Reading a nanobody's interface with a DUF6922 domain, swap by swap

Target, a DUF6922 domain-containing protein from the Parcubacteria group: MAMSKHLKATPSRKIPKELAPLFWSYRTDDLDIEKDRRVITEQTINYGTWAQWQWLARTYGKKMVRDTLSQTPKTAIRPGALTLASLIFDIQ
Starting binder, a nanobody: QVQLVESGGGLVQAGDSLRLSCAASGRTDSIAIMAWFRQAPGKEREFVAAINRFVDYTYYADSVRGRFTISKDNAKNTVNLRMNSLKSEDTAIYYCAASVHPDIDGLRDESSWNYWGQGTQVTVSS

Predicted complex (target, then binder):
């Protein structure tokens, strides 16, 4: 059953201010947690602190982070970061 | 917001073993990796070993590989360095360091480490 066209647009979810430094090459006010999941996940895994990785896991859940990284080219993620993320998020 | 305190230093003979300990306090849930550095008289501080908090990954400088063992006790927020087959060249002040980043490209770079202890002296006599 399609969700009806009478649903109102949900307000976009903005990234927390504490994550803004990860996205200096973006207009952070334009980033949406749902629409920009790939960019947010990639930047956080590549450059984030452990606290920011924890935020990523709470926001998307381990399964969605794993799925996003699995669809990401290996060359887009620093090798050491990818190795650790594979263990933490069960990426095969 | 994290404090690191080293212990276990002392005077030993070449060939002896010694165990260093580093206790972390404060916001320790933010710590991802802990390390040991050392500084011999008149030399730059150098990387010795590091251990990841979340996986069993350890890292060693070539000069200590096979002789030193880094280990962790996450429940006590401590990291230990067991130093075997000590040589006079191991004489140094040993520093504990910690990083909030899960992965560090420049383990040997002091700027990669957010917190530092005050150091403990290890002296190895012939």
């Amino acid at each position: 059953m399609a969700m009806s066209k009478h649903l109102k647009a949900t307000p976009s979810r903005k990234i927390p201010k504490e994550l803004a430094p990860l996205f200096w090459s973006y207009r952070t006010d334009d980033l949406d947690i749902e629409k920009d999941r790939r960019v947010i996940t990639e930047q956080t895994i590549n450059y984030g602190t452990w606290a920011q990785w924890q935020w990523l896991a709470r926001t998307y859940g381990k399964k969605m982070v794993r799925d996003t990284l699995s669809q990401t080219p290996k060359t887009a993620i620093r090798p050491g970061a990818l190795t650790l993320a594979s263990l933490i998020f069960d990426i095969q | 917001q994290v404090q690191l305190v080293e212990s276990g230093g002392g005077l030993v003979q070449a060939g002896d073993s010694l165990r260093l300990s580093c206790a972390a306090s404060g916001r320790t849930d933010s710590i991802a990796i802990m390390a040991w550095f050392r500084q011999a008289p008149g030399k730059e501080r150098e990387f010795v070993a590091a251990i990841n908090r979340f996986v069993d990954y350890t890292y060693y400088a070539d000069s200590v590989r096979g002789r030193f063992t880094i280990s962790k006790d996450n429940a006590k927020n401590t990291v230990n360095l067991r130093m075997n087959s000590l040589k006079s060249e191991d004489t140094a002040i040993y520093y504990c360091a910690a990083s909030v980043h899960p992965d560090i490209d420049g383990l040997r770079d002091e700027s990669s480490w957010n917190y530092w202890g005050q150091g403990t002296q290890v002296t190895v006599s012939s």

Both chains are numbered sequentially along the sequences shown, so the nanobody numbers follow no antibody scheme. The structures and binding effects below all come from computation; none was measured in the laboratory.

The site on the target is mostly helical. Its greasy and aromatic side includes W50, W53, L84, L87 and I88. Beside these lie G48 and T49 in a loop, the small residues G80 and A81, and the positively charged R78. In the starting model, the binder's A32 (CDR1) and F54 (CDR2) rest against the target's W50, while V55 and Y57 (CDR2) cover L87. From CDR3, V100 and H101 meet T49, P102 sits among T49, W50 and W53, and D103 and D105 both form salt bridges with R78. Each round tries one or more swaps on the template, the best design so far.

Round 1. Explain how D29L, V100G and D105N, made together, change binding to the target.

Prediction: they erode it, by a large margin, and the template stays. In the template, the binder's V100 touches the target's T49 and shares a backbone-to-backbone hydrogen bond with W50, D105 pairs with R78, and D29 lies only near W50 and Q54. The triple variant has no reliable modelled placement. Losing D105's negative charge opposite R78 may contribute, but the three swaps can't be separated.

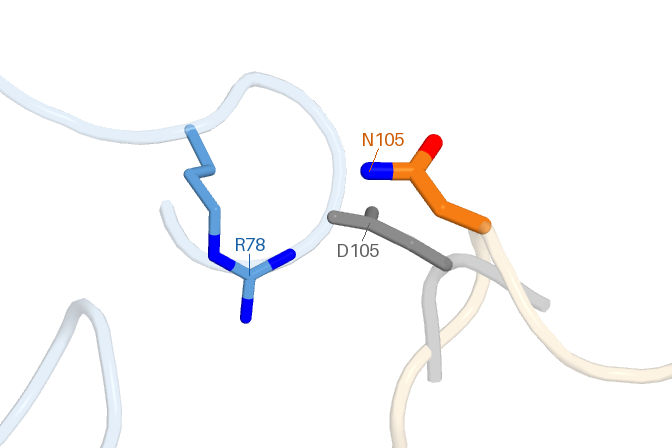
Close-up of D105N, with the old side chain gray, the new one orange and the target's R78 blue. The close-ups each come from a single predicted structure, whose polar contacts are dashed; a bond that most other predictions lack is treated as absent in the text.

Round 2. Is the P102F variant worse at binding than the template?

Prediction: yes, far worse, so P102 stays. This CDR3 proline nestles against the target's T49, W50 and W53. With phenylalanine the model no longer settles on a dependable pose. A likely reason is size: the bulkier ring may not fit where the compact proline did.

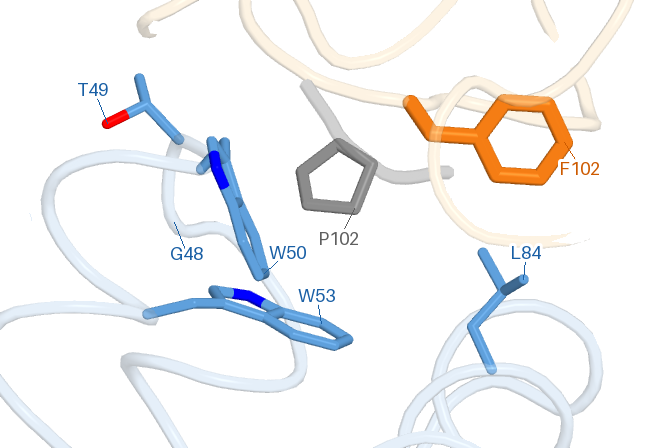
Close-up of P102F beside the target's T49, W50 and W53, with G48 and L84 also drawn.

Round 3. Gain, loss or no change from D103N?

Prediction: no change to speak of, and the template keeps D103. The aspartate has a salt bridge with the target's R78, a side-chain hydrogen bond to the backbone of A81, and contacts with G80, A81 and L84. The neutral asparagine keeps only the contacts with G80 and A81. Perhaps the binder's D105, still paired with R78, supplies enough negative charge alone.

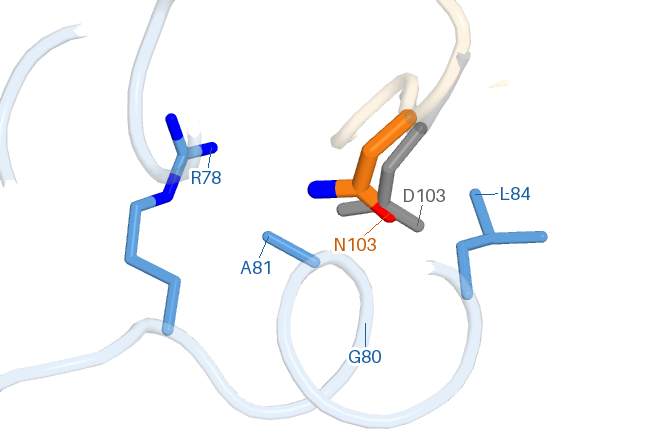
Close-up of D103N near the target's R78, G80, A81 and L84.

Round 4. Does N52F favour binding or disfavour it?

Prediction: it favours it, strongly, and F52 joins the template. The CDR2 asparagine is only loosely near the target's L84, whereas phenylalanine lies firmly against it. The binder's I104 now also touches L84 and D105 touches G80, while Y57 gives up T83 and D103 gives up A81. The gain probably reflects a greasy ring replacing a polar side chain beside a leucine.

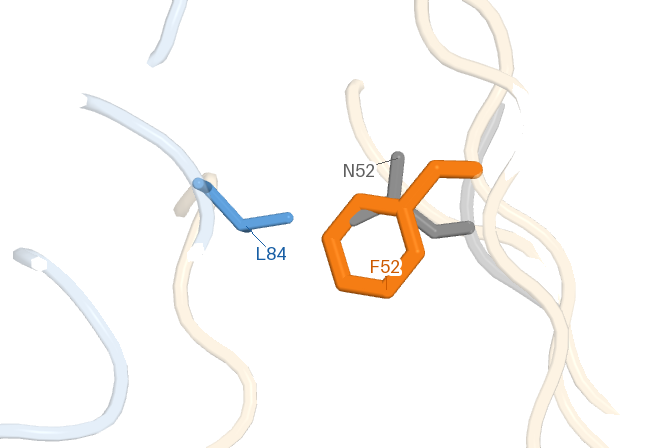
Close-up of N52F against the target's L84.

Round 5. Is this binder a worse binder after F54Y than the template is?

Prediction: no, it binds about the same, and F54 is retained. Either ring rests on the target's W50. The two side chains share their aromatic character, which is probably what counts here; the added hydroxyl brings no new contact.

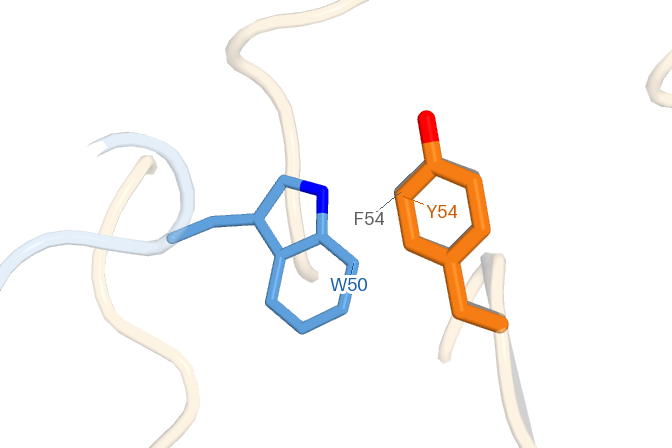
Close-up of F54Y at the target's W50.

Round 6. Explain how F52Y, P102K and I104L together change binding.

Prediction: they weaken it greatly, and none is kept. Y52 still touches the target's L84, but K102 leaves T49, W50 and W53 and merely comes near L84. L104 holds on to T83 while losing G80 and L84. D103 regains A81 as a neighbour but drops its hydrogen bond to that residue's backbone, and D105 leaves G80. A charged, flexible lysine is probably a poor stand-in for proline beside two tryptophans, though the blame may be shared.

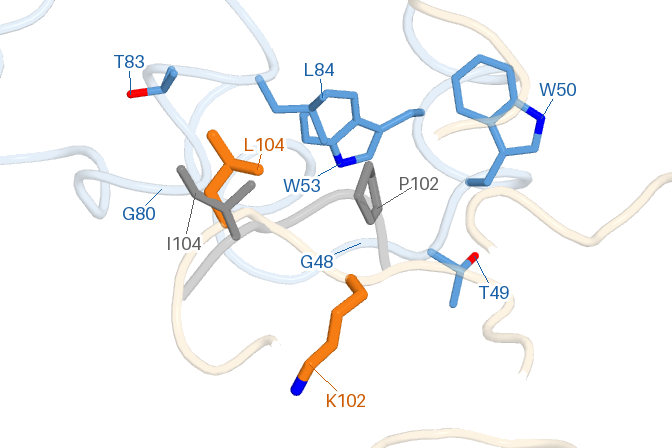
Close-up of P102K and I104L, with the target's W50, W53, T83 and L84 among the residues drawn.

Round 7. Is the V100S variant worse at binding than the template?

Prediction: yes, worse, so V100 remains. Serine keeps the backbone hydrogen bond with the target's W50 but loses the contact with T49. Nearby, H101 loses its hydrogen bond to the backbone of G48, and D105 its contact with G80. Serine is smaller and more polar than valine, which may explain the looser fit.

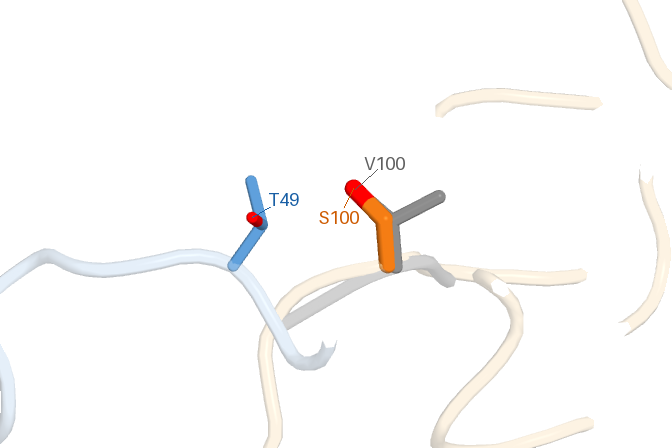
Close-up of V100S by the target's T49.

Round 8. Gain, loss or no change from S30F, P102W and D105Q?

Prediction: a loss, and a large one; the template is unchanged. Beforehand, the binder's S30 is only close to the target's W50, P102 sits against T49, W50 and W53, and D105 has its salt bridge with R78 plus a hydrogen bond to the backbone of G80. Afterwards no pose can be trusted. Tryptophan's bulk at 102 and the lost charge at 105 are both plausible causes, and this round can't divide them.

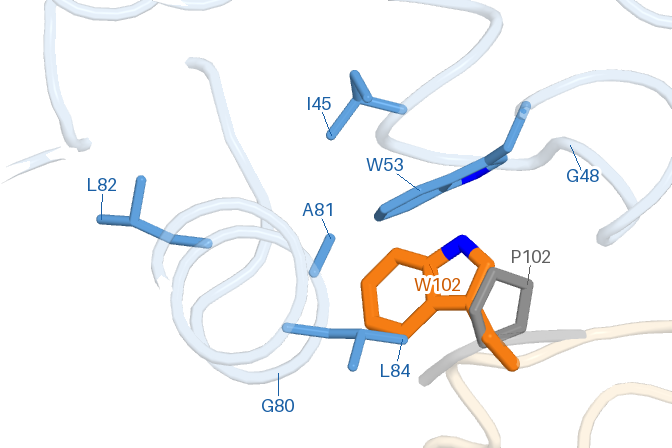
Close-up of P102W, with the target's G48, W53, G80, A81 and L84 among the residues drawn.

Round 9. Does the trio V55G, Y57R and D105V favour binding or disfavour it?

Prediction: it disfavours it heavily, and all three are dropped. V55 covers the target's L87 and I88, Y57 also touches L87, and D105 pairs with R78. The variant's modelled placement is too uncertain to read. The swaps remove greasy surface at 55 and negative charge at 105, and put a positive charge near a leucine at 57; any of these could hurt.

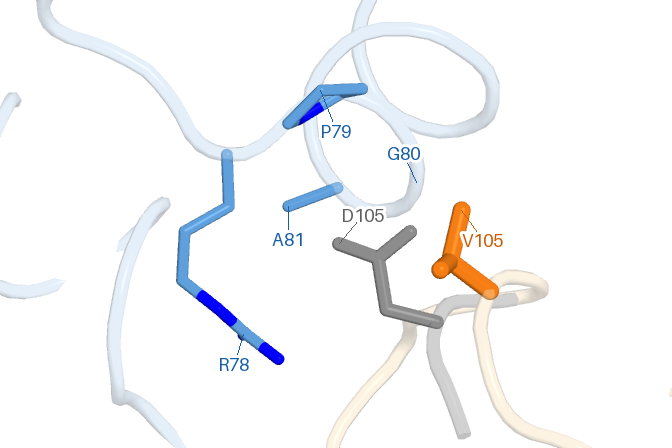
Close-up of D105V near the target's R78, P79, G80 and A81.

Round 10. Is this binder a worse binder after F52Y alone than the template is?

Prediction: yes, it binds worse, so F52 stays. Tyrosine still touches the target's L84, but the binder's I104 loses its contacts with G80, T83 and L84, while D103 gains one with A81. The likely issue is the hydroxyl, a polar group added beside greasy L84.

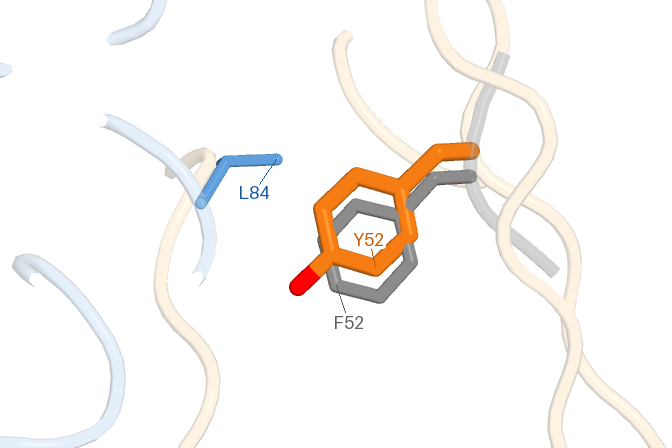
Close-up of F52Y at the target's L84.

Round 11. Explain how H101Y changes binding to the target.

Prediction: it improves it, and Y101 enters the template alongside F52. The histidine touches the target's T49 and has a side-chain hydrogen bond to the backbone of G48. Tyrosine gives up that bond but lies against both G48 and T49; elsewhere, D105 loses its contact with G80. The larger aromatic ring probably repays the lost bond with broader contact.

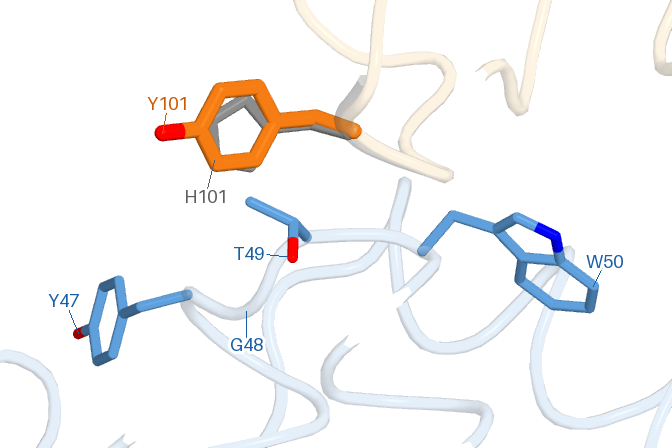
Close-up of H101Y near the target's Y47, G48, T49 and W50.

Round 12. Is the variant with A32G, Y57W and Y101W worse at binding than the template?

Prediction: yes, far worse, and the template stands. The binder takes up a different pose. W101 now reaches the target's W50, W53, Q54, A57, K62, I88 and F89, W57 meets T49, W50, W53 and L84, and G32 has left W50 for the edges of L84 and L87. More aromatic contact doesn't rescue the design; perhaps the added bulk forces the shift, but no single swap can be blamed.

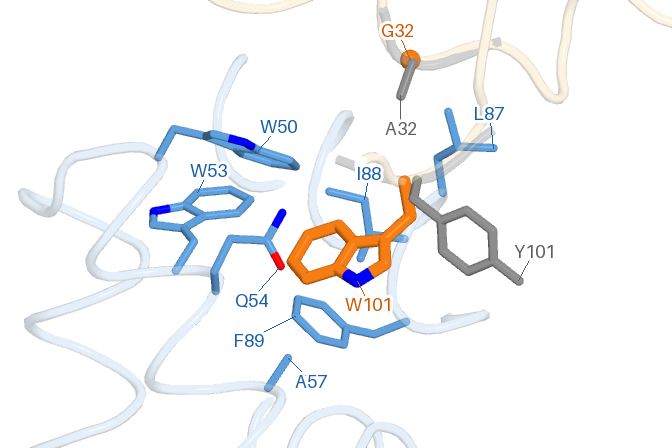
Close-up of Y101W and A32G, with the target's W50, W53, Q54, A57, L87, I88 and F89 drawn.

Round 13. Gain, loss or no change from D103N, now tried on the newer template?

Prediction: no change, and D103 is kept. Once more the salt bridge with the target's R78 and the hydrogen bond to the backbone of A81 disappear, leaving contacts with G80 and A81. The binder's I104 gains a backbone-to-backbone hydrogen bond with G80. That bond and the remaining charge of D105 may together offset the loss.

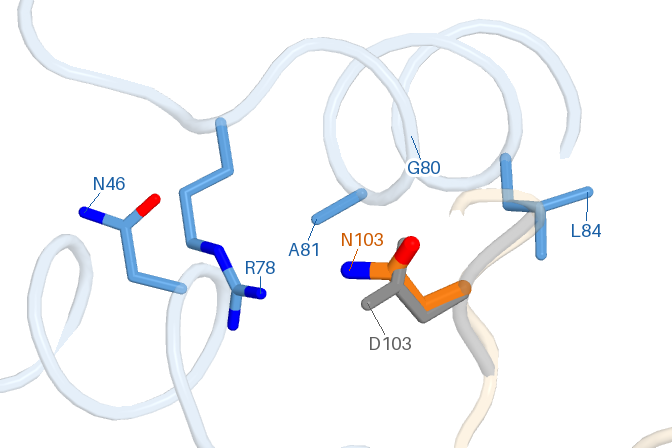
Close-up of D103N with the target's N46, R78, G80, A81 and L84.

Round 14. Does I31G favour binding or disfavour it?

Prediction: neither, it seems, and I31 stays. This CDR1 residue is only marginally near the target's W50, before and after. Removing its side chain therefore probably costs little at the interface. I104 again gains the backbone hydrogen bond with G80, without a predicted benefit.

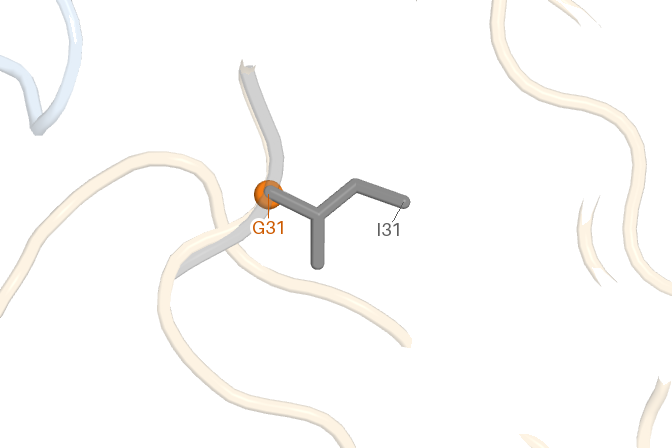
Close-up of I31G, where no target residue is close enough to be drawn.

Round 15. Is this binder a worse binder after D29E, S30D and V100I than the template is?

Prediction: no, it binds better, and all three swaps are carried forward. E29 stays loosely near the target's W50 and Q54, as D29 was. D30 is near W50 and now A51. I100 keeps both the contact with T49 and the backbone hydrogen bond with W50. These contacts hardly differ from the old ones, so they don't explain the gain, and the credit can't be assigned to one swap.

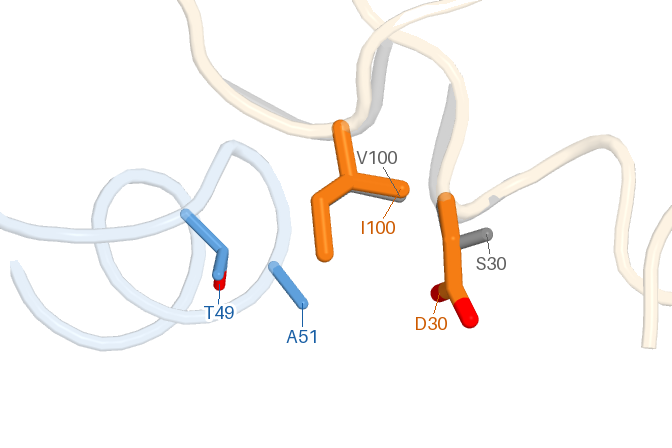
Close-up of V100I and S30D near the target's T49 and A51.

Round 16. Explain how F52R changes binding to the target.

Prediction: it erodes it severely, and F52 remains. The phenylalanine's contact with the target's L84 is replaced by a model with no dependable pose. A positive charge is probably a poor partner for that greasy leucine.

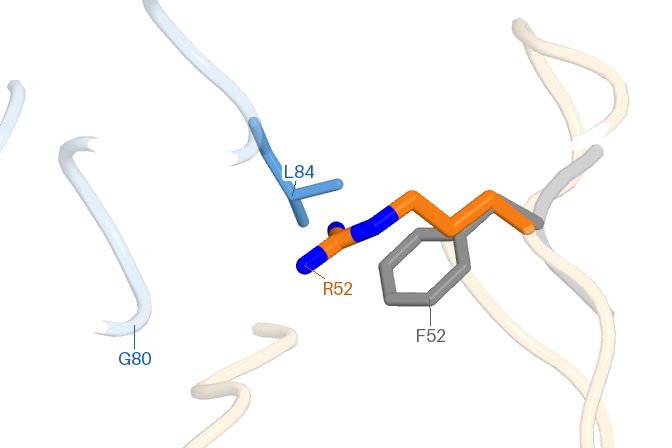
Close-up of F52R by the target's G80 and L84.

Round 17. Is the variant carrying F54L, I104Y and D105Y worse at binding than the template?

Prediction: yes, much worse, so the template is untouched. L54 still meets the target's W50. Y104 keeps G80 and T83 but loses L84 and the backbone hydrogen bond with G80. Y105 lacks the salt bridge with R78 and the hydrogen bond to G80's backbone, and V55 drops I88. The missing charge at 105 is a reasonable suspect, though not an isolated one.

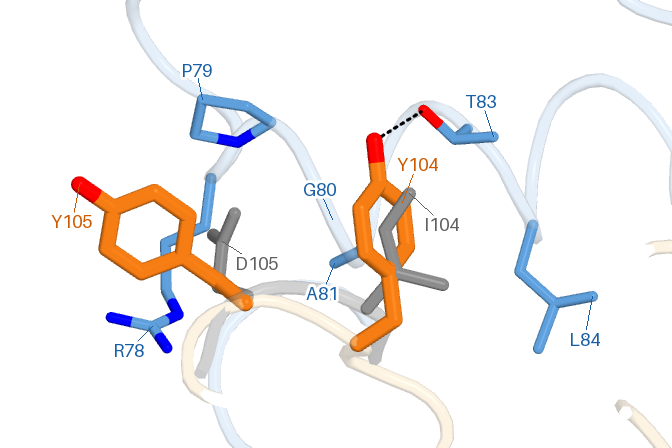
Close-up of I104Y and D105Y near the target's R78, P79, G80, A81, T83 and L84.

Round 18. Gain, loss or no change from F54L, Y101R and D103L?

Prediction: a large loss, and the template holds. L54 stays on the target's W50, but R101 keeps only T49 and brings a positive charge close to the like-charged R78. L103 has no lasting contact in place of the salt bridge. P102 gains L84, while V55 loses I88 and D105 its hydrogen bond to the backbone of G80. Repulsion at R78 probably contributes, alongside whatever the other swaps do.

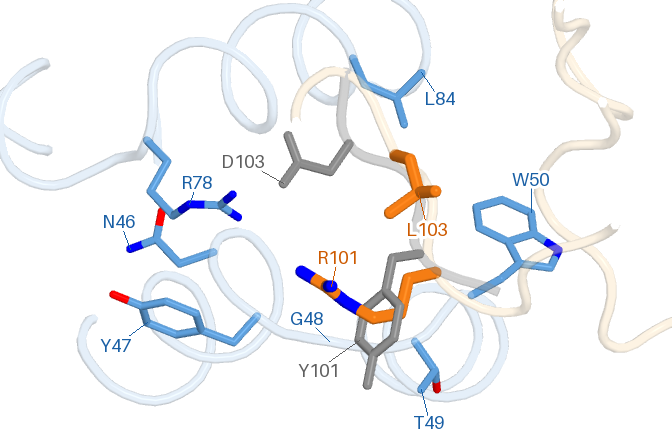
Close-up of Y101R and D103L, with the target's G48, T49, W50, R78 and L84 among the residues drawn.

The best design overall is the template from round 15, carrying D29E, S30D, N52F, V100I and H101Y, with binding predicted to be far stronger than the start's.
Final binder: QVQLVESGGGLVQAGDSLRLSCAASGRTEDIAIMAWFRQAPGKEREFVAAIFRFVDYTYYADSVRGRFTISKDNAKNTVNLRMNSLKSEDTAIYYCAASIYPDIDGLRDESSWNYWGQGTQVTVSS

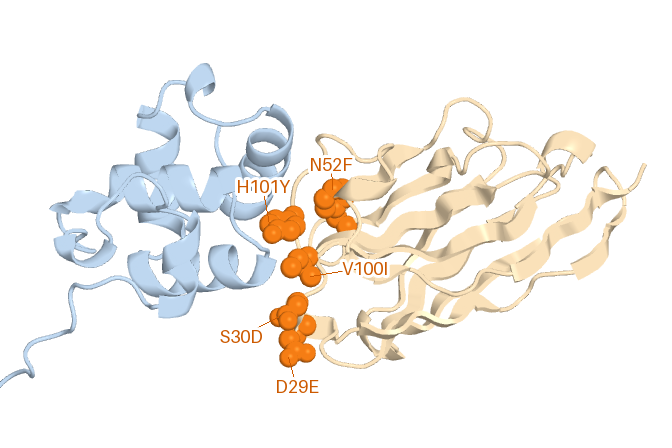
The whole final complex, with the target pale blue, the binder pale orange and the side chains that differ from the start as orange spheres.

What does this target want from a binder? The predictions favor a greasy, aromatic CDR2 and a closely fitted CDR3. Position 52 gives the clearest lesson: phenylalanine suits the target's L84, while asparagine, tyrosine and arginine all do worse. At 54, facing W50, phenylalanine and tyrosine are predicted to be equivalent; leucine appears only in losing combinations.

In CDR3, position 100 favors a branched greasy side chain by T49, since serine alone is worse; isoleucine belongs to a winning trio, so its own share is unknown. Tyrosine beats histidine at 101. Proline looks best kept at 102: phenylalanine alone fails badly, and lysine and tryptophan fail in company.

Facing R78, keep negative charge and avoid adding positive. D103 can become asparagine without predicted cost while D105 remains. Every replacement of D105 sits in a losing combination, so keeping it is prudent rather than proven. The same caution covers A32, V55, Y57 and I104, whose swaps were never tested alone. Position 31 appears free to vary.